Biochemist: An arginine sits in a short loop between helices, with glutamates nearby, on the heme NO binding protein of Enhygromyxa salina. That is our site, and the binder is a nanobody.

The target sequence: MRHTRAVVPSIRAIQIEHSLRALELVAVGEHERALDRMRPESLARIREARRFEWLPVALDVELTEAVADEFGPAVAAARSRQSLGHSTRTTLLRPFIDGVIKLFGLDPSSMFRQVPLGWNAIYRNAGRMRYEVSAGSDRALIYEEVPVVILGSRVYLDAIAAALHSLFDLCKVDGEIEVAEIDPSRARVELRVTWG

The starting nanobody: QVQLQESGGGLVQAGGSLRLSCAKSGRDFRIKSMGWFRQAPGKEREFVAAIDSLYDDTNYADSVKGRFTILRDKGMNTAYLQMNSLEPEDTAVYYCAASSYLRLRLSAVDFWGQGTQVTVSS

Here is the predicted structure of the unmutated complex.
């Protein structure tokens, strides 16, 4: 078999930085306990990265699972929601959010329609998002070509859903996003999106 | 509850090979590494080899590097230890171990197997 270079599912280092800051907020005084679960070389890689460098997404999966293992799923979800919320207000996503508001408006439909583009600002080689609205206003984000490292982590999939909940926060709308279906044979995940 | 069952132990002549298997049953989504420890009579249990489920990083005790190879299946339900160029000093009970930590250290083991005897005769 010929050796080929692997395409590595990747995430912007600044997004992991925001996730570390969010951890300090949600686990006041105790955040080091989750970091103690991580490999020292993983922490070193994150700490040495330039802000917009692409890092392996496995590092973010490791961090997210460490938080959930140490503090439970509710704290992990809260961290992820805070982290993406911060990203929408700062350099990583603020210009994108401003553009969406200017062109389409400040409402959940406008934000979710643009999630596929926002996804590409944060992730690379890590699958793609598609937004669907069906009859009766059933709404979903379809996550396709899900990398094995993400597909094998229910914790990380729930964290993605929790992070996307920050778009409801931005719009000041009560809503829910949840993992509704995981299809491993097709590397596909459905996130149910509801509001109103 | 996770349970670990070893197989593949036995008697082999020096220079020979054995392949150990460890089957994990039960679900614990927190299991992130599996590996092997061994204990010779009158000695403390010592680390042999480990593999993690996230990075597929492998680690080996210095005494077995180049001779032993650890492998796993895709779901981390089975770990294998291929043991080549066996020496009488490899004689021990070999224990499968599983941990919620990526680094498999003695203090981090959450589940142990019952052990399988490996005897290497000269």
């Amino acid at each position: 078999m010929r050796h080929t270079r692997a395409v590595v599912p990747s995430i912007r280092a600044i997004q992991i930085e925001h996730s570390l800051r969010a951890l300090e907020l949600v686990a006041v005084g105790e955040h080091e306990r989750a970091l103690d679960r991580m490999r020292p070389e993983s922490l070193a890689r994150i700490r040495e990265a330039r802000r917009f460098e692409w890092l392996p997404v496995a590092l973010d999966v490791e961090l997210t699972e460490a938080v959930a293992d140490e503090f439970g799923p509710a704290v992990a979800a809260a961290r992820s929601r805070q982290s993406l919320g911060h990203s929408t207000r700062t350099t990583l996503l603020r210009p994108f959010i401003d553009g969406v508001i200017k062109l389409f408006g400040l409402d959940p439909s406008s934000m979710f329609r643009q999630v596929p583009l926002g996804w590409n600002a944060i992730y690379r080689n890590a699958g793609r998002m598609r937004y669907e609205v069906s009859a009766g206003s059933d709404r979903a984000l379809i996550y396709e070509e899900v990398p094995v490292v993400i597909l094998g982590s229910r914790v990380y999939l729930d964290a993605i859903a929790a992070a996307l909940h920050s778009l409801f926060d931005l719009c000041k709308v009560d809503g829910e996003i949840e993992v509704a279906e995981i299809d491993p044979s097709r590397a596909r995940v459905e996130l149910r999106v509801t509001w109103g | 509850q996770v349970q670990l069952q070893e197989s593949g132990g036995g008697l082999v002549q020096a220079g020979g090979s054995l392949r150990l298997s460890c089957a994990k049953s039960g679900r614990d989504f927190r299991i992130k590494s599996m590996g092997w420890f061994r204990q010779a009579p009158g000695k403390e249990r010592e680390f042999v080899a480990a593999i993690d489920s996230l990075y597929d990083d492998t680690n080996y005790a210095d005494s077995v590097k180049g001779r032993f190879t650890i492998l796993r299946d895709k779901g981390m339900n089975t770990a294998y230890l291929q043991m080549n160029s066996l020496e009488p000093e490899d004689t021990a009970v070999y224990y499968c171990a599983a941990s919620s930590y990526l680094r498999l250290r003695l203090s981090a083991v959450d589940f142990w197997g019952q052990g399988t005897q490996v005897t290497v005769s000269s």

Structural biologist: Every structure and binding change here is predicted by computation, with no measurement to confirm it. Numbering runs sequentially along each chain. Edits are always in the binder, and each candidate is compared with its parent, the best design so far.

Biochemist: Are serine in place of Phe29, proline in place of Thr58 and phenylalanine in place of Leu102 favourable?

Structural biologist: Yes, predicted favourable, so this becomes the parent. In CDR3, Leu102 lies against the target's Arg39 and Glu62; Phe102 covers Glu62 and Glu65 and makes a backbone hydrogen bond with Arg37. The binder's Asp52 also gains a salt bridge to Arg39. The ring may suit the glutamates' carbon stems, but Ser29 and Pro58 could help without lasting contacts.

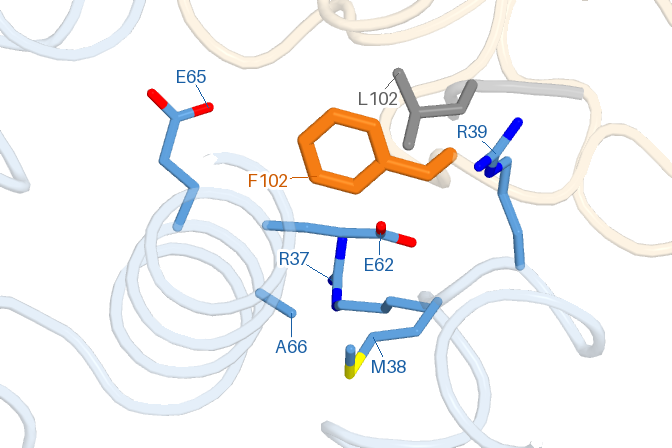
Phenylalanine replaces Leu102 near target Arg37, Glu62 and Glu65, with the old side chain gray, the new orange and target residues blue. Only one of the repeated predictions is pictured each time, with dashes for its possible hydrogen bonds; the text counts only contacts that most of the models share.

Biochemist: Tell me whether isoleucine in place of Leu54 and tyrosine in place of Phe102 affect binding.

Structural biologist: They seem to: predicted binding weakens. Tyr102 keeps the ring's contacts, but Ile54 in CDR2 holds only the target's Glu62, losing Val61. The binder's Arg103 also loses a backbone hydrogen bond to Arg37. Isoleucine's earlier branching may fit less well.

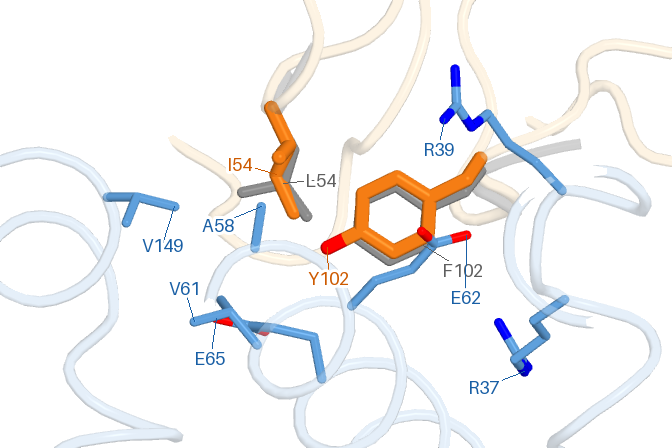
Tyr102 and Ile54 near target Arg37, Val61 and Glu62.

Biochemist: Say we engineer arginine in place of Leu54 and glutamate in place of Tyr55. Gain, loss or no real change?

Structural biologist: A large predicted loss, with no reliable placement of the binder. Tyr55 normally rests on the target's Arg39, Ala58 and Glu62, hydrogen bonding to Glu62 and the Ala58 backbone. Glutamate there might repel Glu62, while Arg54 brings charge to a nonpolar contact.

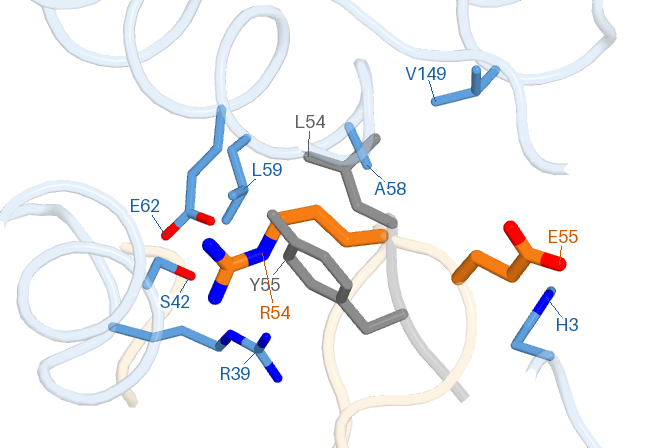
Glu55 and Arg54, overlaid on the parent's pose, near target Arg39, Ala58 and Glu62.

Biochemist: Do phenylalanine in place of Arg30 and serine in place of Asp52 reduce affinity?

Structural biologist: Yes, predicted affinity falls sharply, and the arrangement becomes uncertain. Arg30 in CDR1 only grazes the target's Asp69, while Asp52 pairs with Arg39. Neither replacement can form a salt bridge, which may matter.

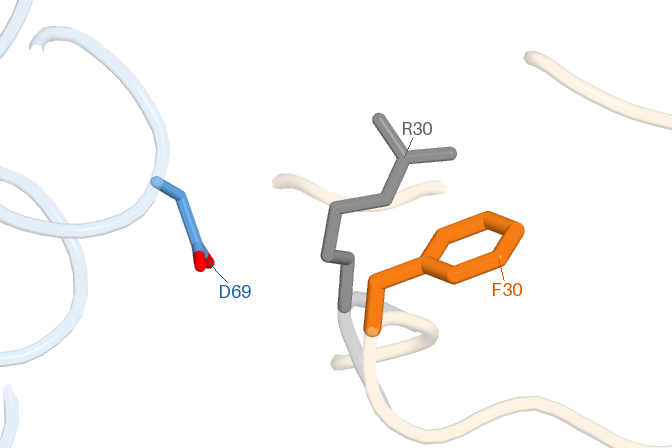
Phe30, overlaid on the parent's pose, near target Asp69.

Biochemist: Are leucine in place of Phe102, glycine in place of Ser107 and aspartate in place of Val109 likely to make it stickier?

Structural biologist: No, it is predicted far less sticky, with no dependable binding geometry. The ring against the target's Glu62 and Glu65 goes. The other positions lack lasting contacts but might shape CDR3.

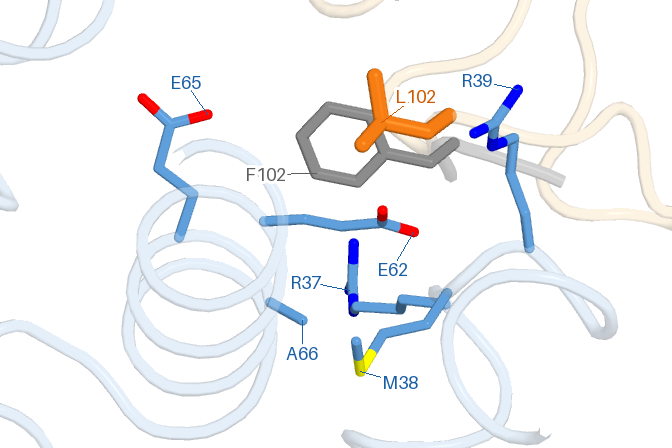
Leu102 near target Arg39, Glu62 and Glu65.

Biochemist: Is glycine in place of both Ser100 and Arg105 favourable?

Structural biologist: No, predicted strongly unfavourable, and the model cannot settle on a complex. Ser100 hydrogen bonds to the target's Arg37, and Arg105 brushes Asp36. Glycines remove both side chains and may loosen the loop.

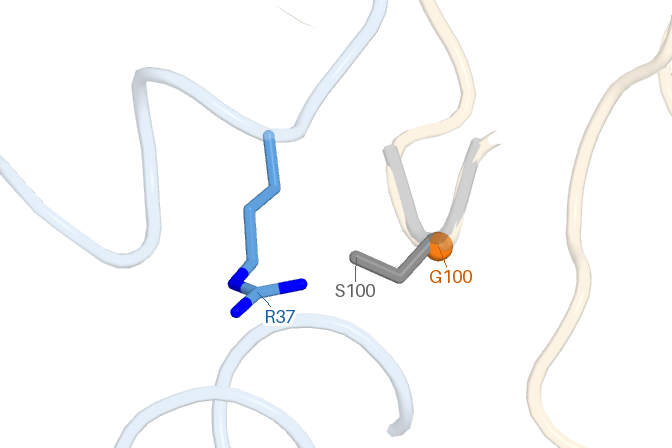
Gly100, overlaid on the parent's pose, near target Arg37.

Biochemist: Tell me whether valine in place of Leu54, asparagine in place of Asp57 and methionine in place of Phe102 affect binding.

Structural biologist: Predicted binding weakens greatly, leaving no trustworthy structure. Asparagine cannot keep Asp57's salt bridge to the target's Arg39, valine has less reach toward Val61, and methionine lacks a flat ring. Any could contribute.

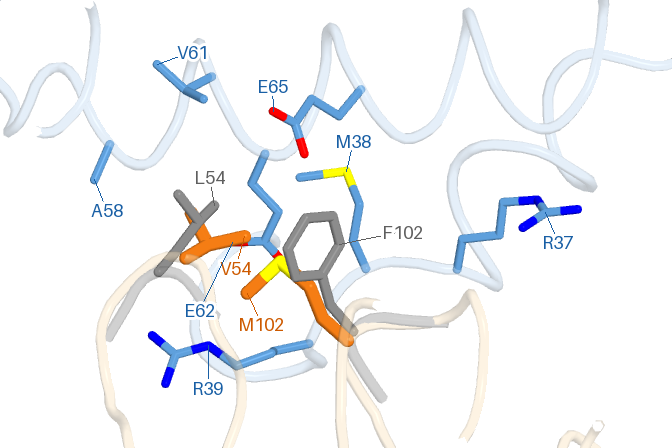
Met102 and Val54, overlaid on the parent's pose, near target Val61, Glu62 and Glu65.

Biochemist: Say we put arginine in place of Tyr101 and asparagine in place of Ala108. Gain or loss?

Structural biologist: A predicted gain, and both edits enter the parent. Tyr101 lies on the target's Asp36 and Arg37; Arg101 keeps only Arg37, despite their like charges. Asn108 makes no lasting contact. The binder's Arg103 gains a salt bridge to Glu41, and Phe102 exchanges Glu65 for Met38, while the Asp52 bridge to Arg39 disappears. That rearrangement may explain more than the edited contacts do.

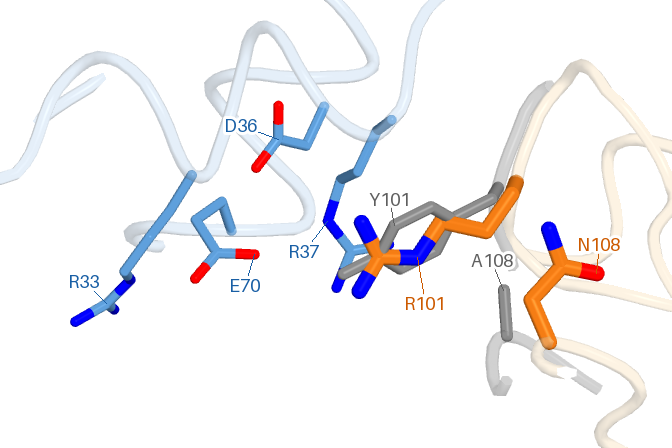
Arg101 and Asn108, with target Arg33, Asp36 and Arg37.

Biochemist: Do asparagine in place of Asp56, tyrosine in place of Arg101 and alanine in place of Asn108 reduce affinity?

Structural biologist: Yes, predicted affinity decreases. Tyr101 regains the target's Asp36 and the Asp52 bridge returns, but the new contacts with Glu41 and Met38 vanish. Position 56 has no lasting contact either way. This supports Arg101 and Asn108 as a pair without separating them.

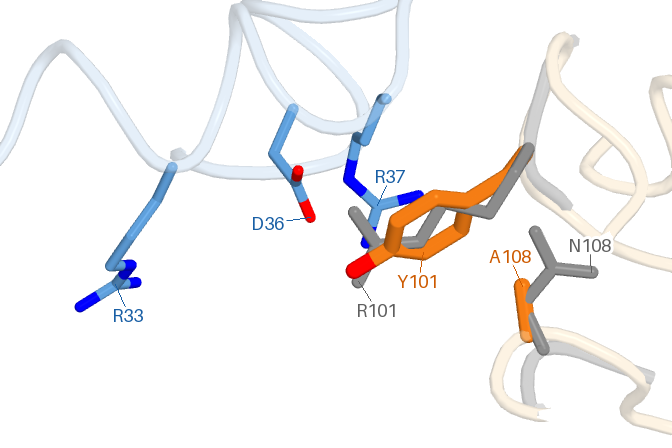
Tyr101 and Ala108, with target Arg33, Asp36 and Arg37.

Biochemist: Are leucine in place of Asp57 and tyrosine in place of Phe102 likely to make it stickier?

Structural biologist: No, predicted far less sticky, with no convincing placement. Leucine cannot pair with the target's Arg39 as Asp57 does. Tyr102 keeps its contacts in the earlier candidate, so I suspect the lost charge, though the parent differs.

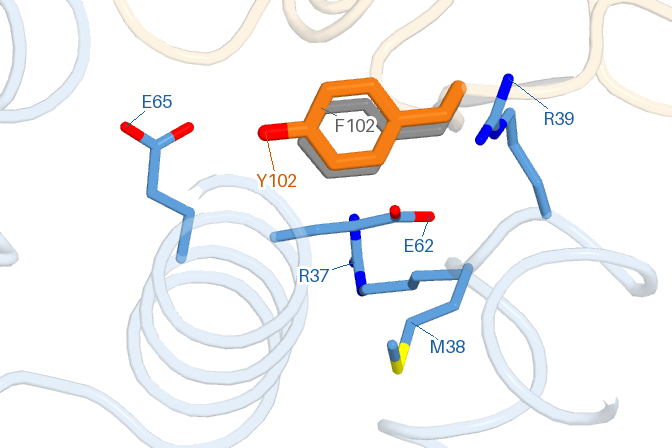
Tyr102, overlaid on the parent's pose, near target Arg37, Met38 and Glu62.

Biochemist: Are leucine in place of Lys32 and lysine in place of Arg103 favourable?

Structural biologist: No, predicted strongly unfavourable, and the complex is poorly defined. Lys32 in CDR1 bridges to the target's Glu65 and Asp69, which leucine cannot do. Lys103 stays positive but may not reach Glu41 as arginine does.

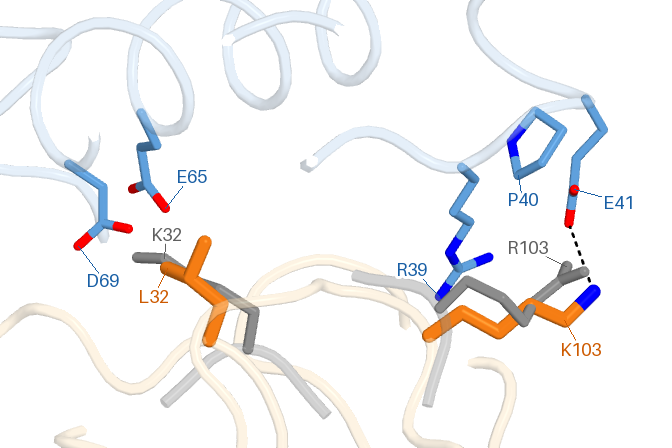
Leu32 and Lys103 near target Glu41, Glu65 and Asp69.

Biochemist: Tell me whether leucine in place of Arg30 and tryptophan in place of Phe102 affect binding.

Structural biologist: Predicted binding weakens greatly, and no clear arrangement emerges. In this parent, Arg30 forms a salt bridge with the target's Asp69 and hydrogen bonds to its backbone. Leucine's side chain offers neither, and tryptophan may crowd Met38 and Glu62.

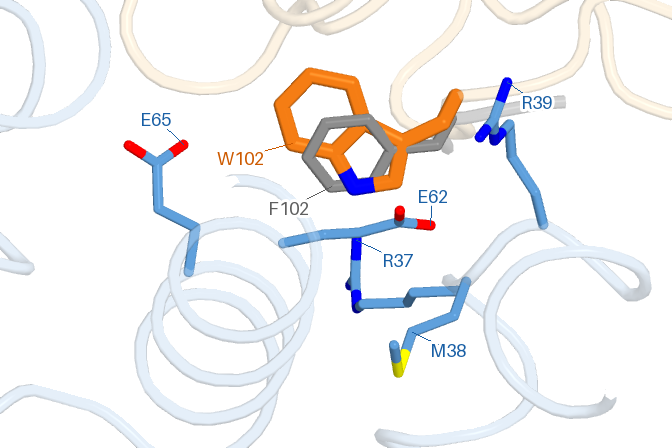
Trp102 near target Arg37, Met38 and Glu62.

Biochemist: Say we put isoleucine in place of Leu54, proline in place of Tyr55 and leucine in place of Arg101. Gain or loss?

Structural biologist: A large predicted loss, with the binder's position unresolved. Proline removes the ring and hydroxyl that engage the target's Ala58 and Glu62, and may distort CDR2. The other edits could disturb packing on Val61 and Arg37.

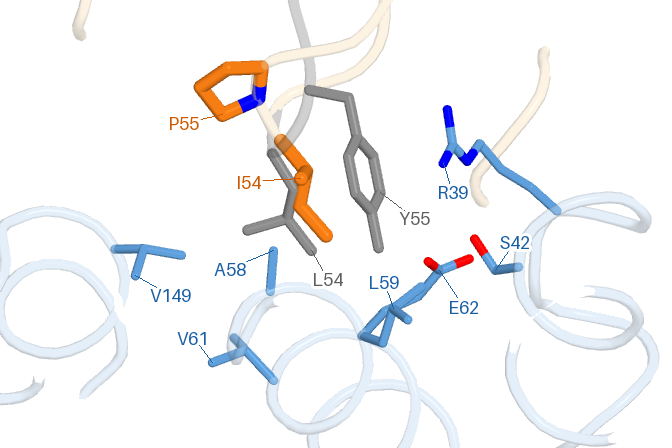
Pro55 and Ile54, overlaid on the parent's pose, near target Ala58, Val61 and Glu62.

Biochemist: Do asparagine in place of both Asp52 and Arg101, and isoleucine in place of Phe102, reduce affinity?

Structural biologist: Yes, predicted affinity drops steeply, without a credible complex. Asp52 now only skims the target's Arg39, so poorer packing by the smaller residues against Arg37, Met38 and Glu62 may matter more.

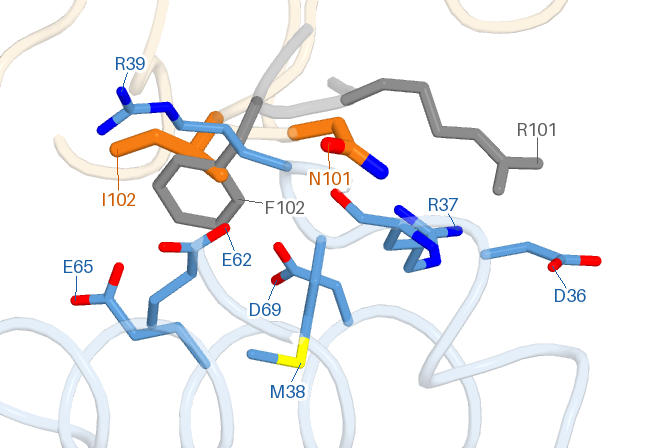
Ile102 and Asn101 near target Arg37, Met38 and Glu62.

Biochemist: Are tyrosine in place of Arg101, leucine in place of Phe102 and glycine in place of Ser107 likely to make it stickier?

Structural biologist: No, predicted less sticky. Tyr101 still rests on the target's Arg37, and Gly107 stays out of steady contact. Leu102 keeps Glu62 but trades Met38 for Arg39 and loses the backbone hydrogen bond to Arg37. Phenylalanine may seat the loop better.

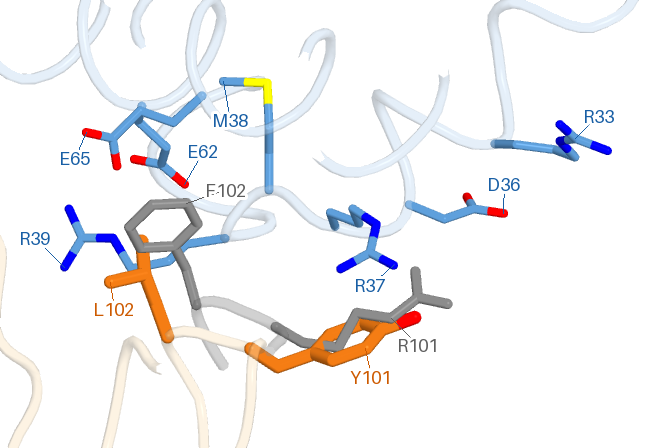
Leu102 and Tyr101 near target Arg37, Arg39 and Glu62.

Biochemist: Are glutamate in place of Phe102 and lysine in place of Arg103 favourable?

Structural biologist: No, predicted strongly unfavourable, with no reliable geometry. Glu102 would put negative charge where the ring meets the target's Glu62, and Lys103 may weaken the pairing with Glu41.

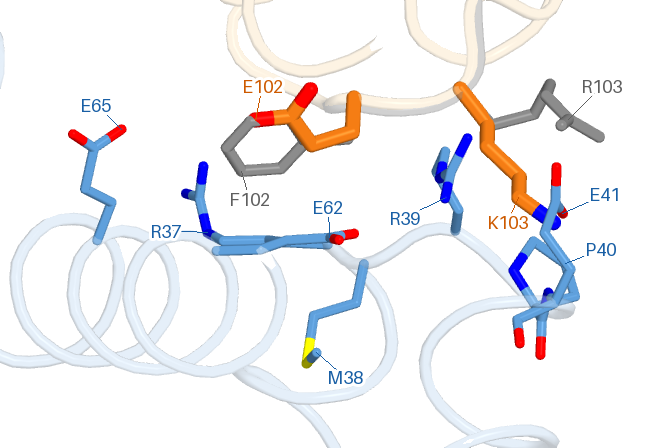
Glu102 and Lys103, overlaid on the parent's pose, near target Glu41, Glu62 and Glu65.

Biochemist: Tell me whether lysine in place of Tyr55, glutamine in place of Arg101 and tryptophan in place of Phe102 affect binding.

Structural biologist: Predicted binding weakens greatly, and the placement is doubtful. Lysine complements the target's Glu62 in charge but probably cannot reproduce tyrosine's packing on Arg39 and Ala58. The CDR3 edits may also unsettle contacts around Arg37.

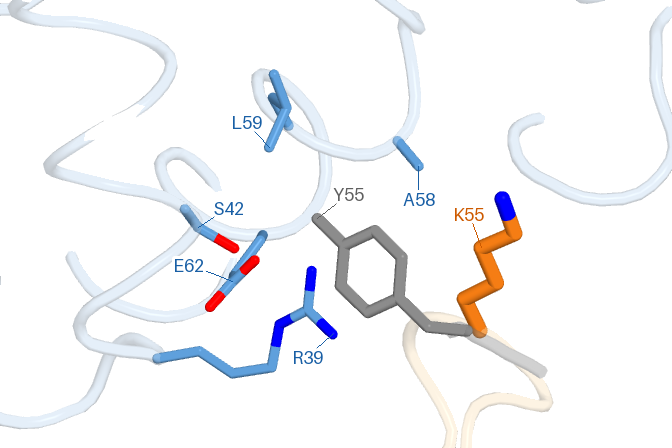
Lys55, overlaid on the parent's pose, near target Arg39, Ala58 and Glu62.

Biochemist: Say we put leucine in place of Tyr55 and asparagine in place of Phe102. Gain or loss?

Structural biologist: A large predicted loss, again without a dependable structure. Both rings against the target's Glu62 go: leucine lacks the hydroxyl, and asparagine offers little nonpolar surface.

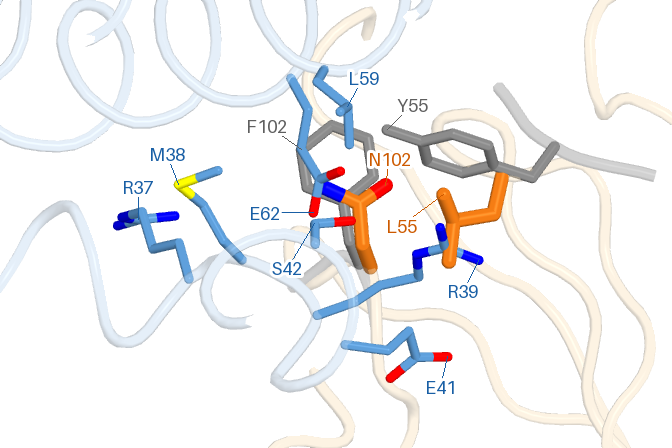
Leu55 and Asn102, overlaid on the parent's pose, near target Arg39, Met38 and Glu62.

Biochemist: Which design comes out best?

Structural biologist: The one carrying Ser29, Pro58, Arg101, Phe102 and Asn108. It is predicted to bind far better than the start, with moderate confidence in its interface.

Its sequence: QVQLQESGGGLVQAGGSLRLSCAKSGRDSRIKSMGWFRQAPGKEREFVAAIDSLYDDPNYADSVKGRFTILRDKGMNTAYLQMNSLEPEDTAVYYCAASSRFRLRLSNVDFWGQGTQVTVSS

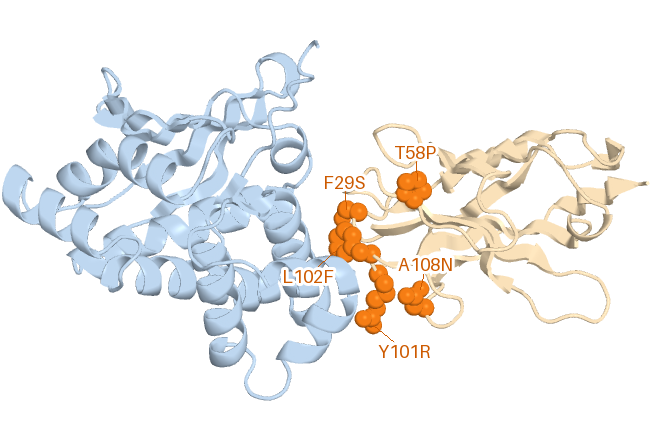
The final complex, with the target pale blue, the binder pale orange and changed side chains as orange spheres.

Biochemist: What does this target want from a binder?

Structural biologist: The predictions favour a packed centre surrounded by complementary charges. The binder's Leu54, Tyr55 and Phe102 gather around the target's Glu62, with leucine reaching Val61, tyrosine donating or accepting hydrogen bonds, and phenylalanine touching Met38 while its backbone binds Arg37. Around them, positive Arg30 and Lys32 meet Asp69, Lys32 also meets Glu65, negative Asp57 meets Arg39, and Arg103 meets Glu41. Arg101 is favoured together with Asn108, despite lying beside the target's Arg37.

The predictions argue against replacing the central rings, reshaping Leu54, neutralising those salt bridges or putting glycines into CDR3. Because every candidate combines edits, each individual preference remains an inference.